# Side-chain swaps in a minibinder against a Streptomyces STAS domain

The target was a STAS domain-containing protein from Streptomyces.

Target sequence: MSLSQPTPRDDANAHAEVVGGDDPSRLREPSETAVPSRLSVRREDGGRLPPRLVLHFAGDLDVDTAFALRENLTVLAAHATGGVLVLNLSGITFCDTAGLYTLLAIRQTLPVAGVDVSLTQASAVLRAAADRAGLTGQLAFRDVS

Starting binder sequence: DDFDFDSVDEGDLYKIFKKLMSKMFKIIKENGIKNPKDYLKVFNKFFRGLQKILRRFRRSNSSSSFFFRLED

All structures and outcomes described here were computed, and none rests on a binding measurement.

## The central faces of the binder's helices

The first variant swapped F to M at position 17 and L to K at position 70. The binder's F17, in its first helix, had rested against the target's Y101, L104, A105 and Q108, while its loop residue L70 had no stable contact. The predicted binding outcome, relative to the starting design, was a loss. The complex could not be modelled reliably. A flexible methionine may have filled the site less well than a ring, although the lysine could also have contributed.

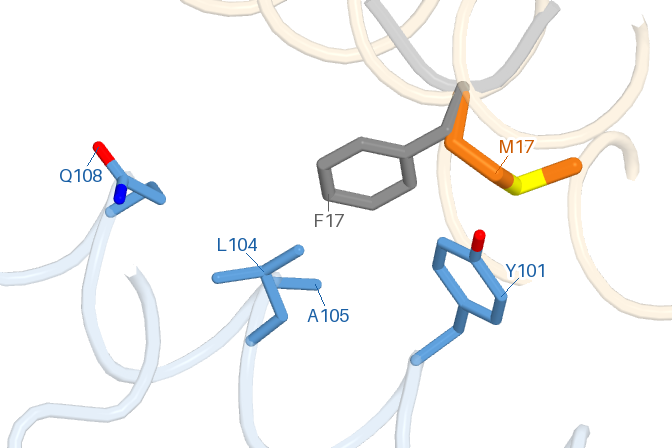
The swap of F to M at position 17 beside the target's Y101, L104, A105 and Q108, with the old side chain gray, the new one orange and target residues blue. In every panel, a dashed line is a polar contact in that particular model; the text goes by what most predictions agree on, which may be fewer bonds.

Next came Q to L at position 51, in the second helix, where the glutamine had touched the target's V63. The binder's predicted hold became much tighter, and this variant became the current lead. The binder repositioned, with L51 meeting the target's V63, A66 and F67. That nonpolar patch probably suited leucine better than an amide, which is costly to bury without hydrogen-bond partners.

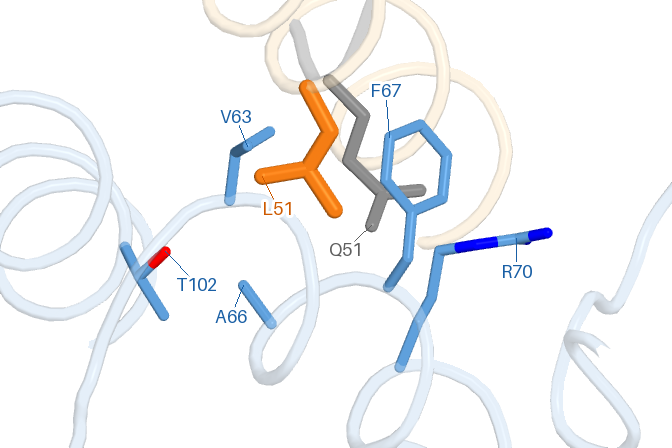
Q to L at position 51 near the target's V63, A66 and F67, with the old binder overlaid on the new pose.

One helical turn away, F to Q at position 47 replaced a ring that lay against the target's R70, L73 and T102. The complex was predicted to bind far less tightly than the current lead. No dependable pose emerged, suggesting that the interface relied on a large hydrophobic side chain here.

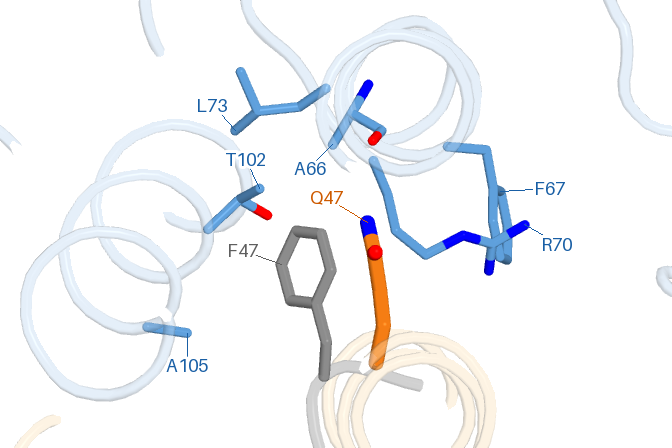
F to Q at position 47, with the target's R70, L73 and T102 among the surrounding residues.

## The flanks of the helical interface

The following variant combined F to H at position 25 with R to F at position 55. The binder's F25 had covered the target's T109 and V112, and its R55 had formed a salt bridge with the target's D64 and touched F67. The pair made the binder bind much worse in the prediction. In an altered pose, H25 only grazed V112 and F55 lay against the target's V63. Either reduced nonpolar contact or the missing salt bridge could have been responsible.

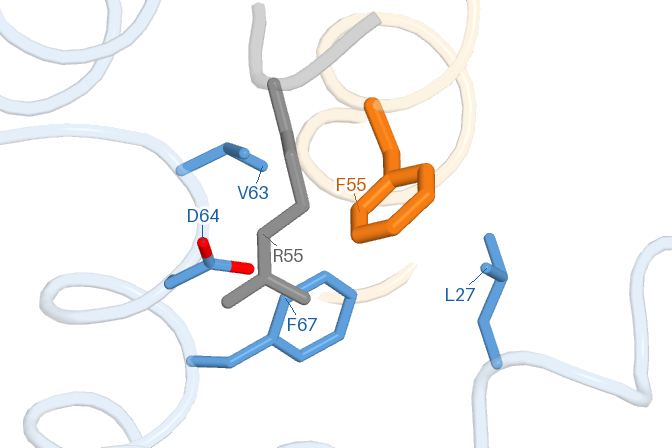
R to F at position 55 near the target's V63, D64 and F67, with the old binder overlaid on the new pose.

L to I at position 13 was tried with F to Y at position 46. The leucine had contacted the target's Y101, and the phenylalanine its A105 and T109. Against the current lead, the computed outcome was a large loss. The binder moved, and I13 still reached Y101, but Y46 found no lasting partner. The added hydroxyl may have been hard to accommodate, though the two swaps were never separated.

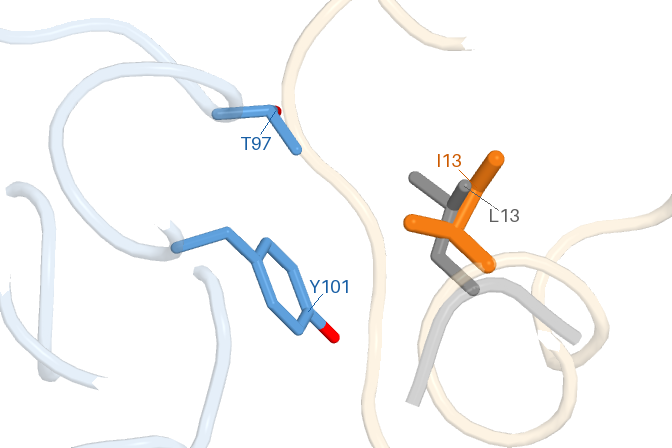
L to I at position 13 beside the target's T97 and Y101.

F to H at position 25 returned, now with R to K at position 55, again altering the residues that met the target's T109 and V112, and its D64 and F67. The expected hold was much looser. H25 touched only V112, K55 scarcely reached the target's V63 and D64, and the binder's F46 lost its contacts. Keeping a positive charge had not preserved the salt bridge. The shared histidine might explain both results at these positions, but so might removal of the arginine.

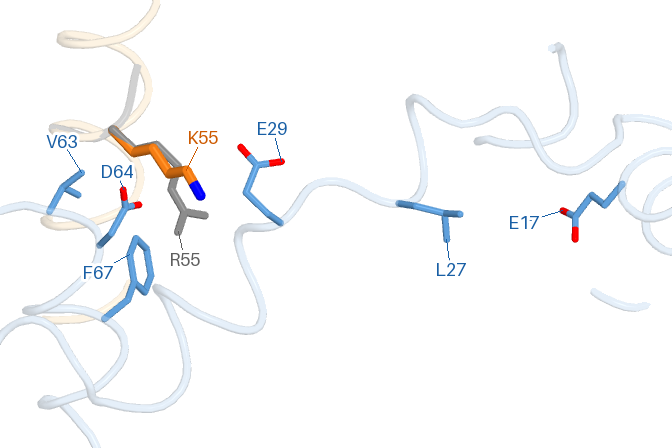
R to K at position 55, with the target's V63, D64 and F67 among the residues drawn.

Another variant paired Y to A at position 14 with R to S at position 48. The binder's Y14 had touched the target's Y101, L104, L135 and Q138, with a backbone hydrogen bond to Y101, and its R48 had lain against the target's like-charged R70. This complex was modelled as binding far less tightly than the current lead. In the shifted pose, A14 hardly met Y101, and S48 hydrogen-bonded to R70 while the binder's N44 ceased to do so. Lost bulk at position 14 plausibly outweighed any relief of charge repulsion.

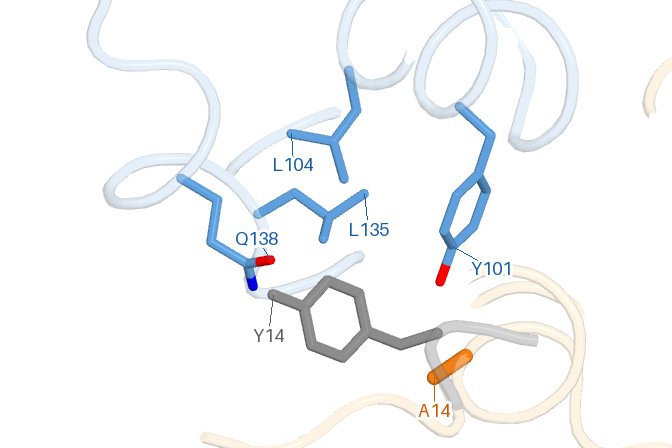
Y to A at position 14 beside the target's Y101, L104, L135 and Q138.

## Around the target's R70 and T109

F to Q at position 47, which removed the ring contacting the target's R70, L73 and T102, was then combined with S to I at position 62, a loop site without regular contacts. Together they made predicted binding much worse. The binder settled differently, with Q47 touching the target's F67 and hydrogen-bonding to the backbone of its A66, while I62 stayed unengaged. Since the glutamine had been similarly costly alone, it was the likely cause.

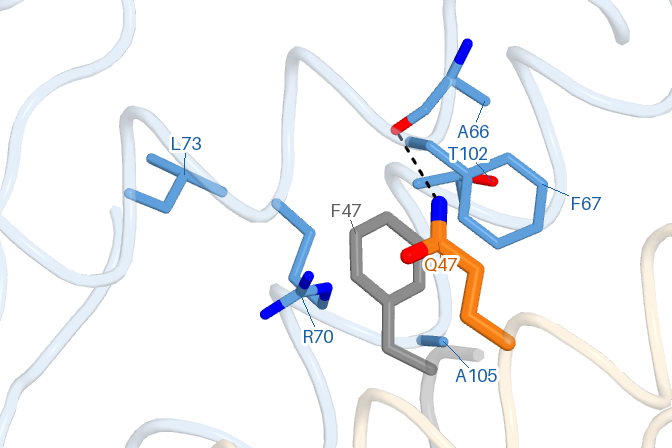
F to Q at position 47, shown with target residues including A66, F67 and R70.

The single swap of M to T at position 24 shortened a side chain that had reached the target's T109. The predicted outcome was a loss relative to the current lead. T24 made no persistent contact, and as the pose changed, the binder's L51 left the target's V63. Threonine was probably too short, and it is also less favorable in a helix.

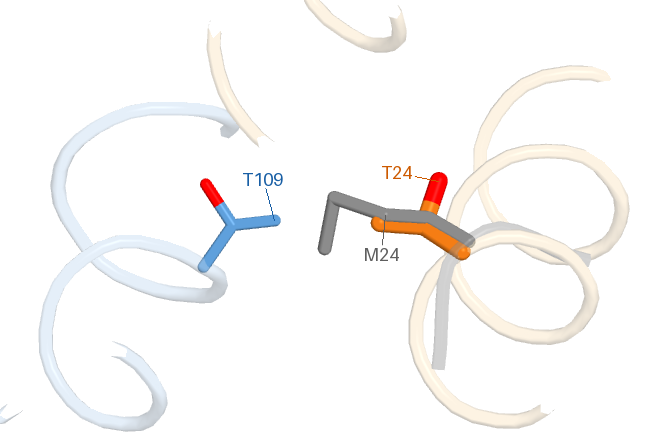
M to T at position 24 beside the target's T109.

R to E at position 48 came with L to V at position 54. The arginine had adjoined the target's R70, and the leucine its A98 and Y101. The computed hold loosened. E48 touched R70 without forming a salt bridge, and V54 met the target's T97 and A98 but not Y101. Valine's shorter reach may have mattered, although the charge reversal could not be excluded as a cause.

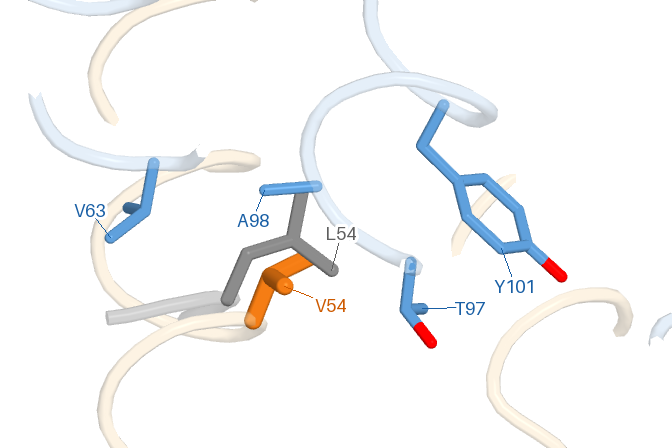
L to V at position 54 near the target's V63, T97, A98 and Y101.

L to Y at position 51 was tested with S to G at position 62. The leucine had occupied the target's V63, A66 and F67 patch, whereas the serine had no settled partner. The complex was expected to bind far less tightly than the current lead. Y51 retained V63 and F67 but lost A66, and the binder was displaced. Tyrosine was perhaps too bulky or polar for the patch, though the glycine was not tested alone.

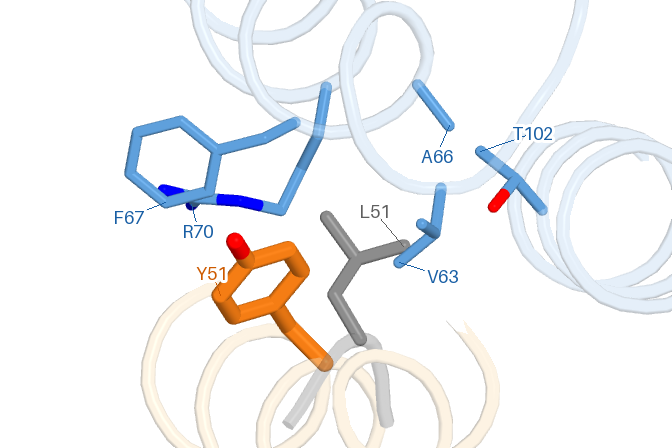
L to Y at position 51 near the target's V63, A66 and F67.

Two neighbors then changed together, F to I at position 43 and N to D at position 44. The phenylalanine had touched the target's T74, T109 and L110, and the asparagine had contacted T74 and hydrogen-bonded to the target's R70. The swaps made the binder bind better in the model, and this variant became the current lead. I43 kept T109 and L110, D44 formed a salt bridge with R70, and the binder's F47 gained the target's A105 and I106. Charge pairing, a closer fit allowed by the smaller isoleucine, or both could have helped.

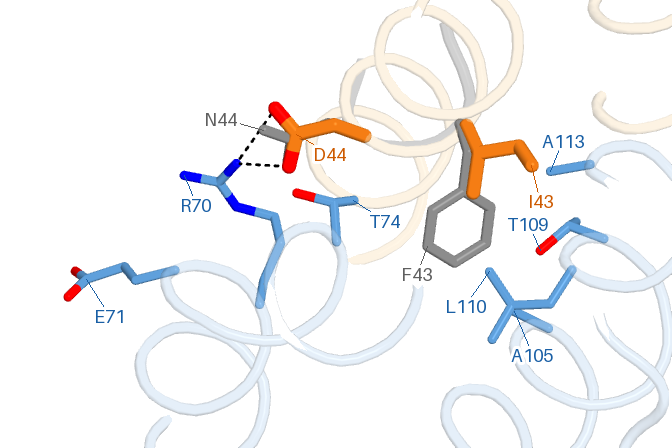
F to I at position 43 and N to D at position 44, near the target's R70, T74, T109 and L110.

## The binder's tail and the surface from the target's Y101 to A113

R to G at position 69 and D to N at position 72 altered tail residues that had no consistent target contact. The predicted outcome against the current lead was a wash, and neither swap was kept. The new residues also stayed clear of the target, which probably explained the indifference.

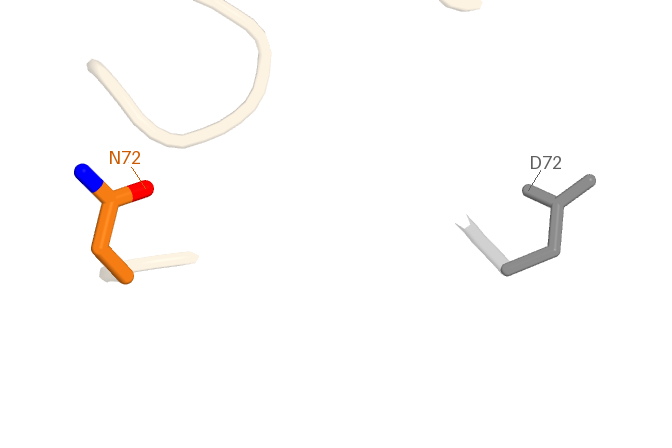
D to N at position 72, with the old binder overlaid on the new pose and no target residue close enough to draw.

Y to L at position 14 was paired with F to E at position 67. The tyrosine had spanned the target's Y101, L104, L135 and Q138, while the binder's F67 had no fixed partner. The modelled hold was neither appreciably tighter nor looser, so the current lead stood. L14 touched only Y101 but kept the backbone hydrogen bond, and E67 remained free. Set beside the alanine variant, this suggested that firm contact with Y101 mattered more than the ring's wider reach.

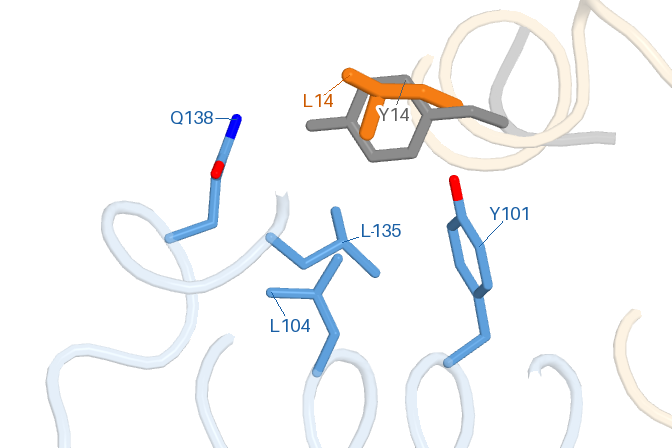
Y to L at position 14 near the target's Y101, L104, L135 and Q138, with the old binder overlaid on the new pose.

F to Y at position 17 accompanied Y to R at position 39. The binder's F17 had lain against the target's Y101, L104 and A105, and its Y39 against the target's V112 and A113. The complex was predicted to bind more tightly than the current lead, which it replaced. Both new residues preserved those contacts. Y17 added hydrogen bonds to the target's Q108 and the backbone of L104, and R39 added one to the backbone of V112. Either swap may have helped by supplying polar bonds without sacrificing packing.

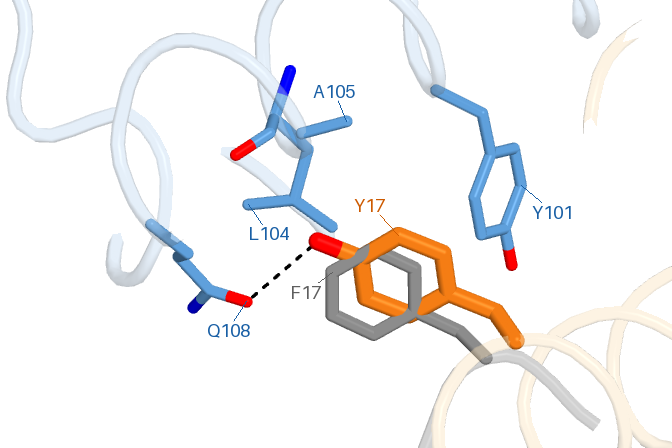
F to Y at position 17 near the target's Y101, L104, A105 and Q108, with the old binder overlaid on the new pose.

R to A at position 58 and F to A at position 66 trimmed an arginine that had touched the target's V63 and a loop phenylalanine with no sustained contact. In the prediction, the binder bound essentially no differently, and the swaps were not retained. The pose shifted and neither alanine engaged the target, implying that the arginine's contact had contributed little.

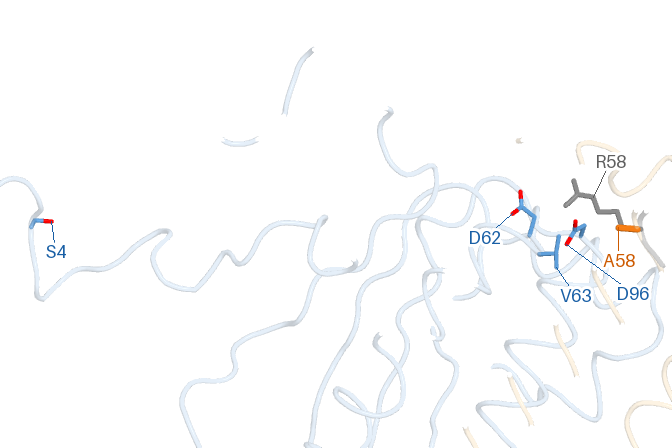
R to A at position 58 near the target's D62, V63 and D96.

## What the target favored

The best design overall carried F to Y at position 17, Y to R at position 39, F to I at position 43, N to D at position 44 and Q to L at position 51. Its interface was modelled with confidence, and it was predicted to bind far better than the starting design.

Final binder sequence: DDFDFDSVDEGDLYKIYKKLMSKMFKIIKENGIKNPKDRLKVIDKFFRGLLKILRRFRRSNSSSSFFFRLED

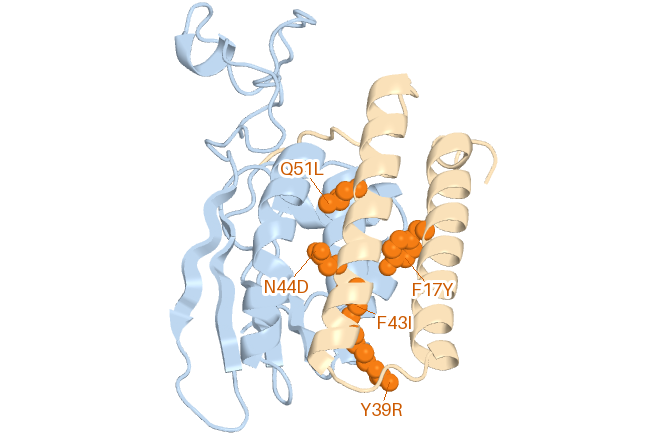
The whole final complex, with the target pale blue, the binder pale orange and side chains that differ from the start as orange spheres.

The predictions favored a hydrophobic core carried by both binder helices. Single swaps gave the clearest evidence, supporting leucine at position 51 for the target's V63, A66 and F67 patch, phenylalanine at 47 beside its R70 and L73, and the reach of methionine at 24 toward its T109. Paired swaps suggested keeping F25, F46, L54 and R55 in the binder, along with tyrosine or leucine at 14 against the target's Y101. They also favored isoleucine at 43 with aspartate at 44 opposite the target's R70, and hydrogen-bond donors at 17 and 39 that still packed well, here tyrosine and arginine.

The predictions argued against glutamine at binder positions 47 and 51 and threonine at 24. Less certainly, they disfavored alanine at 14, methionine at 17, histidine at 25, tyrosine at 46 or 51, and valine at 54. Swaps confined to position 58 and the tail offered no predicted advantage.